Scientist: How can a small helical binder grip a surface where greasy side chains lie among charges and exposed backbone? The target is a DHFR domain-containing protein from a marine metagenome.

Target sequence: MIAAITLDGFIARSSKDKMEWSLDQHLFKQQTTNHTVFVGSTTAKLLNSLLPNRNLVVVNRNSNPKTLLSSVEEGVCFVAGGARTNLLFFEEITDMFLTPHPLFFKKGLSLFHGGPKKIETKLNKRLRVDSVKDLYQYQYTVK

Starting minibinder: NEEDEGESEEERREREEHEAQVRALIEENAGDPEKAAGYERYLRFFRILRPKIPLEILQRALQ

Computed backbone of the complex, before any changes:
Amino acid sequence: MIAAITLDGFIARSSKDKMEWSLDQHLFKQQTTNHTVFVGSTTAKLLNSLLPNRNLVVVNRNSNPKTLLSSVEEGVCFVAGGARTNLLFFEEITDMFLTPHPLFFKKGLSLFHGGPKKIETKLNKRLRVDSVKDLYQYQYTVK
Amino acid sequence: NEEDEGESEEERREREEHEAQVRALIEENAGDPEKAAGYERYLRFFRILRPKIPLEILQRALQ
Repeated sequence: MIAAITLDGFIARSSKDKMEWSLDQHLFKQQTTNHTVFVGSTTAKLLNSLLPNRNLVVVNRNSNPKTLLSSVEEGVCFVAGGARTNLLFFEEITDMFLTPHPLFFKKGLSLFHGGPKKIETKLNKRLRVDSVKDLYQYQYTVK
Repeated sequence: NEEDEGESEEERREREEHEAQVRALIEENAGDPEKAAGYERYLRFFRILRPKIPLEILQRALQ
């Protein structure tokens, strides 16, 4: 899973958020190149012109994550939101790449759409976002 | 829950110190419910993901 996130745990202000606040879009584009990326329809509309050179797979609430993952030939694929898509894939997520931004939304779409209250992770490393002072992507293994 | 076996003693100390500092900010801002609630939402996020956010950046972002 990969997402930009606020300090209060939101990935978007609303379903209509254009993500102009996110400062890690270059890193996201670089990391997902040549990989399969699962997204919901709303996120797909936002990303359709921005993400060449990857296999963008649009999913919905009727999609089966295990079936979709079994058809992927490469070892690594991404779930890139939104919140309902992240929740759909929750039990299959092995790693989270999260970039906390120095802002609060107070209200918005959460990482997992009000999903599980408890998730256990191990921080493996953090990656500095180029050209952005004090911005890091945190890479977790999900336990 | 505190049963993360992969966390070093130094990492545990840093986590506990940061959490205590955030709780102090919640108490300091008891007269501003929106700001106090903002720090409480951050604390939930921190307990799950444990990012290394400097306290100054946290305070500035919530102004």

Colleague: It must bury nonpolar patches without stranding polar groups. All structures and binding effects here are computed, not measured. Each variant is compared with the parent, the best design so far.

Scientist: In the binder's second helix, F45 rests against target I5, L7 and P100. What does F45L do?

Colleague: It is expected to enhance affinity and becomes the parent. Leucine keeps I5 and L7 but loses P100, so a smaller hydrophobic group may simply fit more comfortably.

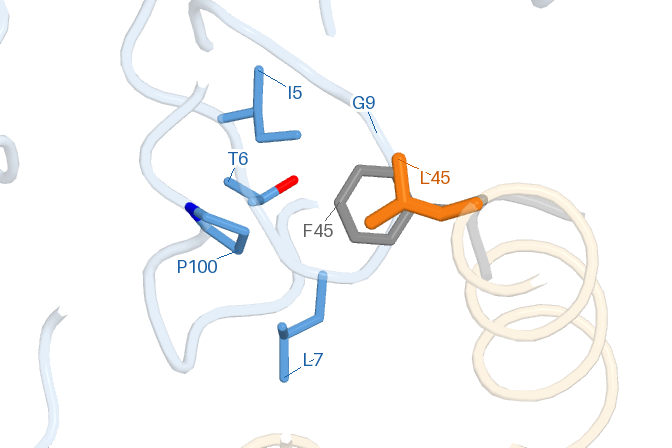
F45L near target I5, L7 and P100, with the old side chain gray, the new orange and target residues blue. In every panel, a dashed line is a polar contact in that particular model; the text follows the consensus of the predictions, so the two can differ.

Scientist: And L45I, replacing that leucine against target I5 and L7?

Colleague: This variant scores below the parent, so leucine stays. Isoleucine trades both contacts for target G9. Branching next to the backbone probably suits this helical position less well.

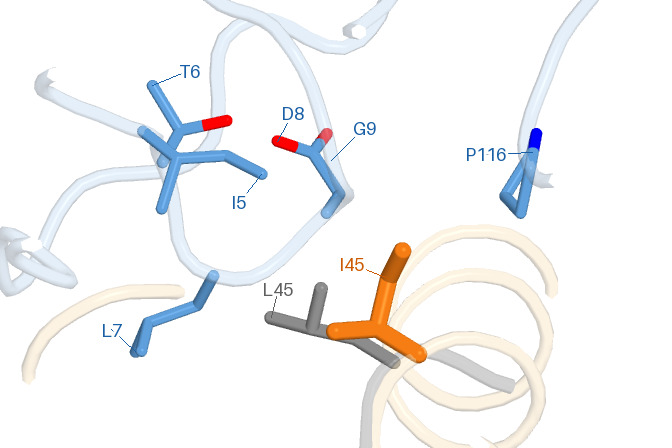
L45I near target I5, L7 and G9.

Scientist: Binder L49 touches target L98 and hydrogen-bonds through backbone to Y140, while binder P51 meets Y138. What about L49F+P51M?

Colleague: The pair is expected to make a stronger binder and is carried forward. F49 adds target M96 and T121, and M51 adds P100, although binder L45 shifts to G9 and K52 loses a backbone bond to Y138. Fuller coverage of the target's strands likely helps, but neither change is isolated.

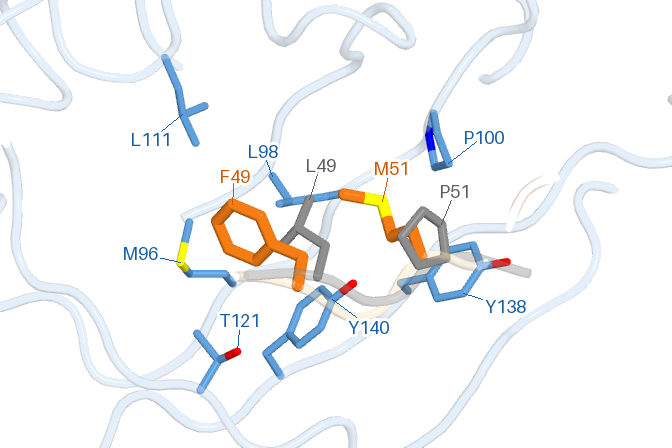
L49F+P51M among target M96, L98, P100, T121, Y138 and Y140.

Scientist: Consider Y42F+F49H+I57A+L62F. Binder Y42 contacts target L7 and F104, F49 covers the M96 patch, I57 grazes P102, and L62 meets F104.

Colleague: The calculation strongly disfavors it and yields no reliable pose. Polar histidine may suit that greasy patch poorly, though any of the changes could contribute.

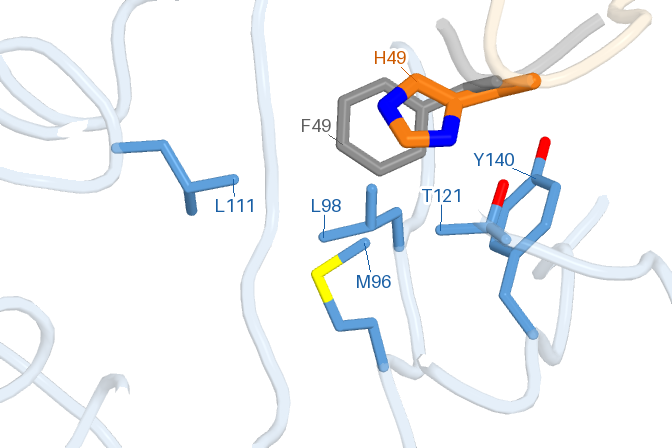
F49H near target M96, L98 and Y140.

Scientist: What of E5W+R41I+Y42F+I53F? Binder E5 has no steady partner, R41 lies against target D8 and F10, Y42 against L7 and F104, and I53 against L7 and P100.

Colleague: It scores far below the parent, with no dependable placement. Losing the positive charge beside target D8 is one possible cause.

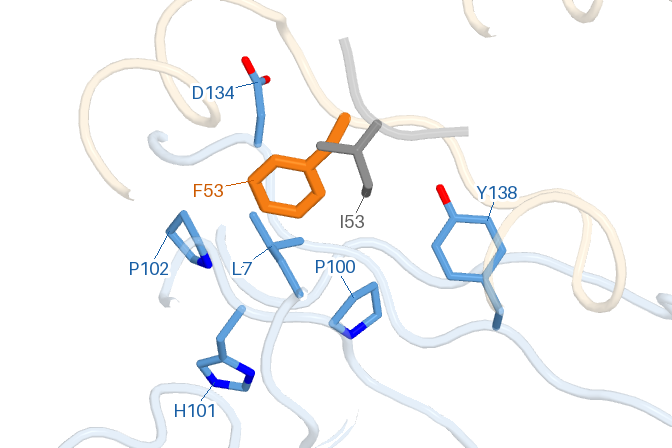
I53F near target L7, P100 and P102.

Scientist: In the binder's third helix, I57 brushes target P102, and A61 sits against P102, L103 and F104. How does I57A+A61K fare?

Colleague: It is expected to be a much weaker binder. A57 has no steady contact, K61 loses L103, and binder I53 leaves P100. A long, charged lysine may be awkward against this nonpolar loop, though trimming I57 could also matter.

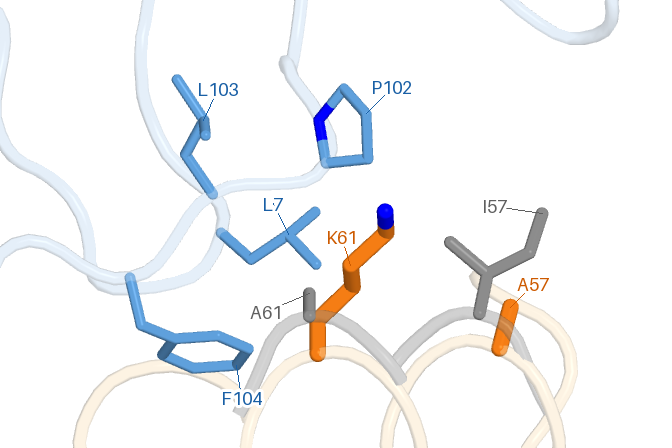
I57A+A61K beside target P102, L103 and F104.

Scientist: Binder E2 has no lasting target contact. What happens with E2Y?

Colleague: Predicted affinity is essentially unchanged, and the parent stays. Tyrosine finds no partner either, which probably explains it.

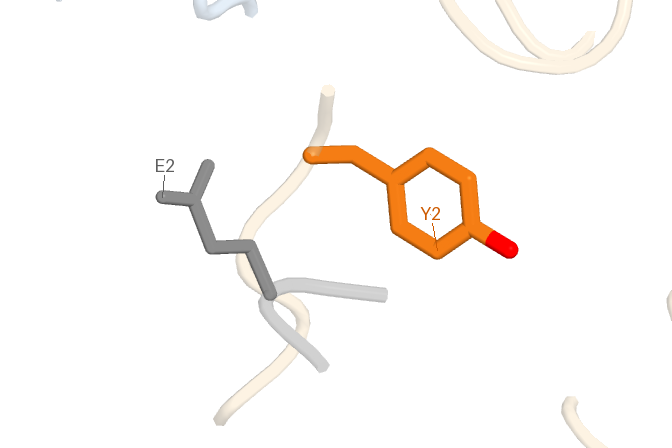
E2Y, with the old binder overlaid on the new pose and no target residue close enough to draw.

Scientist: Take R41Y+L45N+I48L+F49Y. Binder R41 touches target D8 and F10, L45 touches G9, I48 has a backbone hydrogen bond with T121, and F49 covers the M96 patch.

Colleague: The set is predicted to destabilize the complex greatly, and its pose is uncertain. New polar groups at 45 and 49 may be costly to bury.

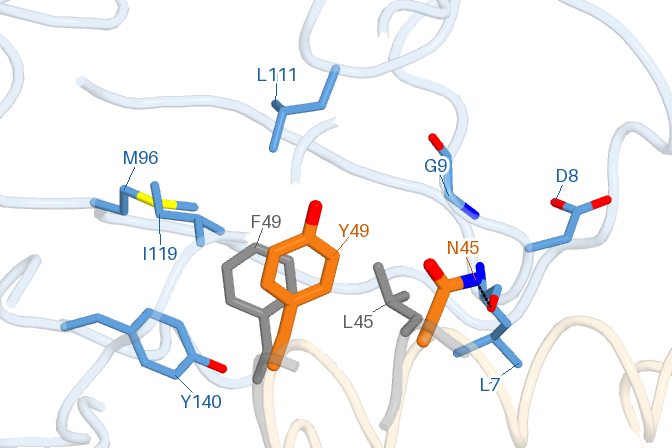
L45N and F49Y near target L7, G9, M96 and Y140.

Scientist: And E2R+R41H+I53M+L62F? Binder E2 is free, R41 meets target D8 and F10, I53 meets L7 and P100, and L62 meets F104.

Colleague: It is disfavored by the calculation. R2 bonds to the backbone of target T121, M53 keeps both partners, and F62 adds K106, but H41 loses F10. Those gains may not offset losing arginine's reach and charge at 41.

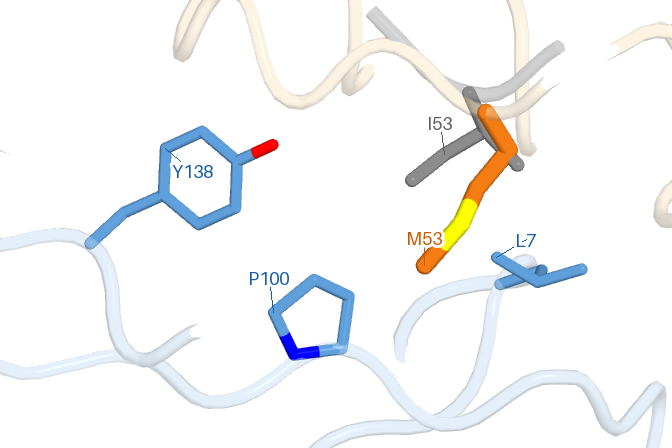
I53M near target L7, P100 and Y138.

Scientist: What about Y39I+F49H+I57Y+L58W? Binder Y39 and I57 skim target F104 and P102 respectively, F49 occupies the M96 patch, and L58 contacts L7.

Colleague: A much weaker binder is expected, with no trustworthy pose. Histidine at 49 is again a suspect, as is crowding from the larger residues at 57 and 58.

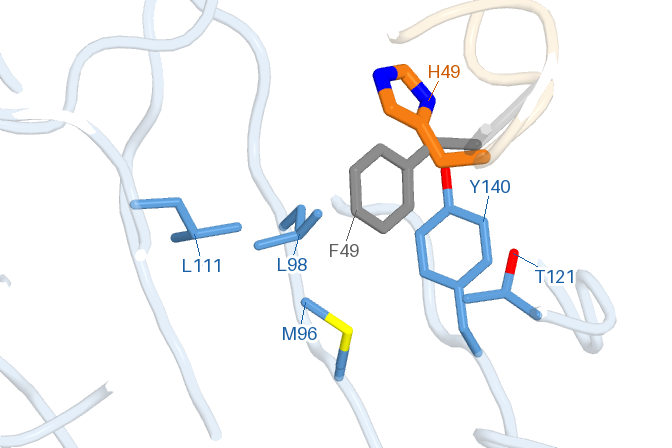
F49H near target M96, L98 and Y140, with the variant overlaid on the parent's pose.

Scientist: How about R41M+F49M+I53F+A61M? Their present target partners are D8 and F10 for R41, the M96 patch for F49, L7 and P100 for I53, and P102 through F104 for A61.

Colleague: This is expected to reduce affinity sharply. F53 gains target H101 and P102, but M41 loses F10, M49 loses L98, and both M61 and binder Y42 lose F104. The extra bulk may disturb the fit along that loop.

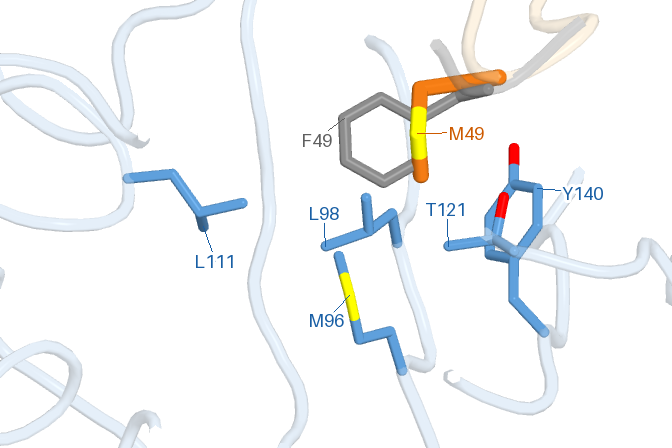
F49M near target M96, L98, T121 and Y140.

Scientist: In G6N+F46Y+R47Q+I48Q, only binder I48 starts with a steady contact, its backbone bond with target T121. What is the result?

Colleague: The combination is predicted to stabilize the complex and becomes the parent. Q48 hydrogen-bonds to the backbone of target I119, and binder L45 regains L7. N6 only grazes K143, while Y46 and Q47 have no steady partners. Glutamine's amide plausibly suits exposed backbone, but the credit belongs to the set.

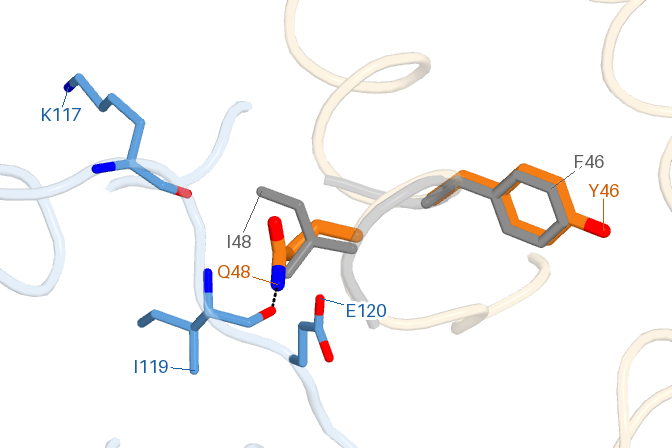
I48Q and F46Y near target K117, I119 and E120.

Scientist: Binder Y42 contacts target L7 and F104, L58 brushes both, I53 meets L7 and P100, and L62 meets F104. What does Y42E+I53L+L58Q+L62H do?

Colleague: It scores far below the parent, and no clear binding arrangement emerges. Charged and polar replacements probably spoil the hydrophobic cover over L7 and F104.

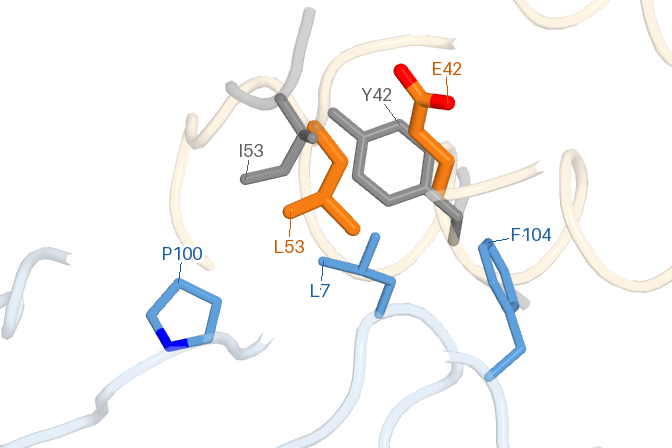
I53L and Y42E near target L7, P100 and F104, with the variant overlaid on the parent's pose.

Scientist: And G38D+M51H? Binder G38 lightly contacts target D8 and F104, and M51 lies against L98, P100 and Y138.

Colleague: The calculation heavily disfavors this pair, and the pose shifts. D38 forms a salt bridge with target K106 but sits near the negative D8. H51 hydrogen-bonds to Y140 but loses L98. Repulsion and lost packing likely outweigh the new polar bonds.

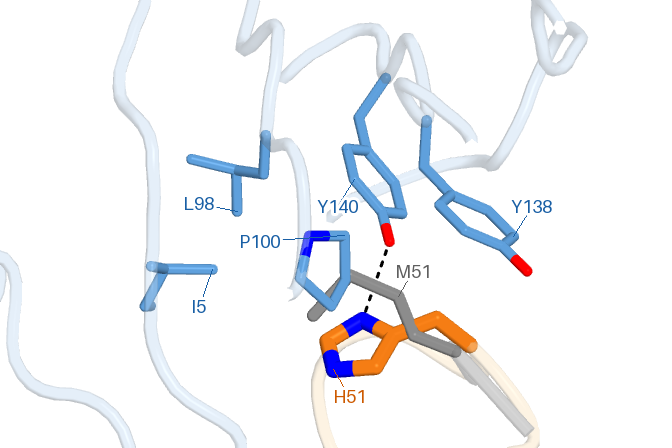
M51H among target L98, P100, Y138 and Y140.

Scientist: Binder Q59 has no regular target partner. Does Q59E matter?

Colleague: It scores level with the parent and is not kept. Glutamate also makes no steady contact, so its charge presumably goes unnoticed.

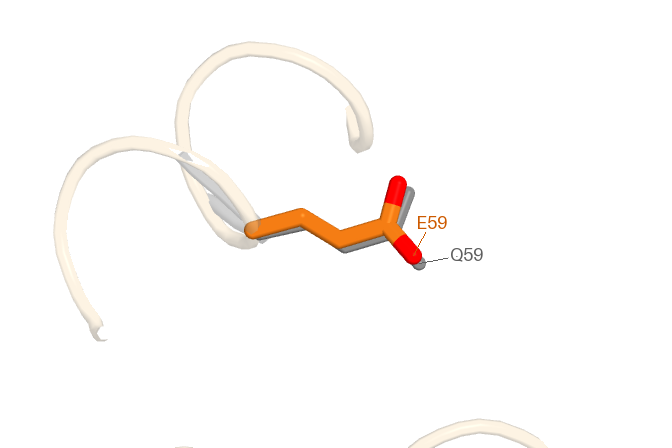
Q59E, with no target residue close enough to draw.

Scientist: What about E27K+E28K+F49L+R50G? Binder E27 and E28 lack steady contacts, F49 covers the M96 patch, and R50 skims target Y138.

Colleague: A large drop in affinity is expected. The lysines find no partners, G50 just brushes Y140, and L49 reaches the patch only loosely. Binder E34, L45 and M51 also lose contacts. Removing the ring is a plausible cause, though glycine's flexibility or the charge reversals may contribute.

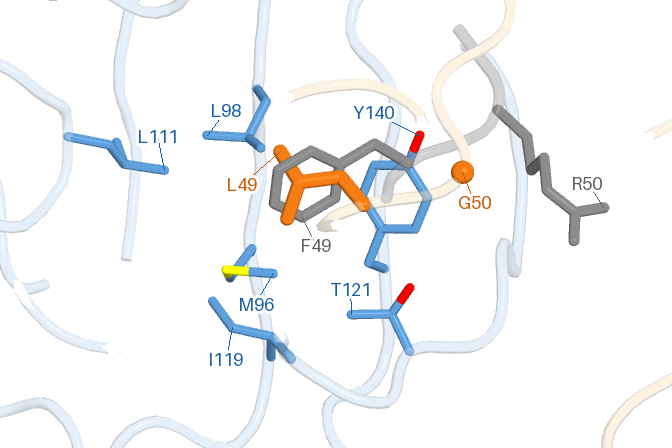
F49L and R50G near target M96, L98, T121 and Y140.

Scientist: Binder K52 only brushes target Y138. What does K52L do?

Colleague: The calculation shows no real preference, so the parent stands. Leucine's contact is just as faint, suggesting that this side chain contributes little.

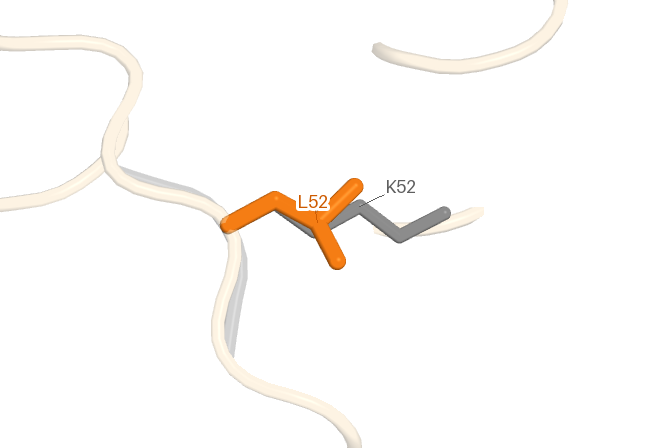
K52L, with no target residue close enough to draw.

Scientist: Which design is best overall?

Colleague: The one carrying G6N+F45L+F46Y+R47Q+I48Q+L49F+P51M. It is expected to be a much stronger binder than the start, and its interface is confidently predicted.

Final sequence: NEEDENESEEERREREEHEAQVRALIEENAGDPEKAAGYERYLRLYQQFRMKIPLEILQRALQ

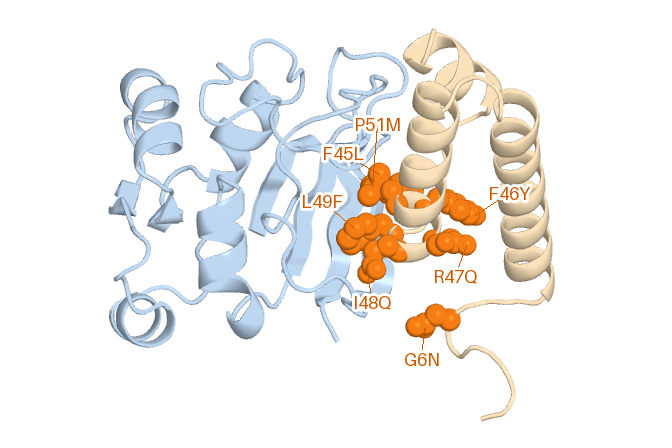
The final complex, with the target pale blue, the binder pale orange and side chains that differ from the start as orange spheres.

Scientist: So what does this target want?

Colleague: The predictions favor a fitted hydrophobic core: binder F49 over target M96, L98, T121 and Y140, flexible M51 against L98, P100 and Y138, and I53 against L7 and P100. At 45, near L7 and G9, leucine is preferred to phenylalanine or isoleucine. Binder Y42, small A61 and L62 cover target F104. Around this core, the favored design places R41 beside target D8 and F10, E34 beside K106, and Q48 at the backbone of I119.

The predictions argue against polar replacements in the core, long side chains at 61, an acid near target D8, and giving up F49 or R41. Those warnings come from combined changes, so they are less certain than the preference at 45.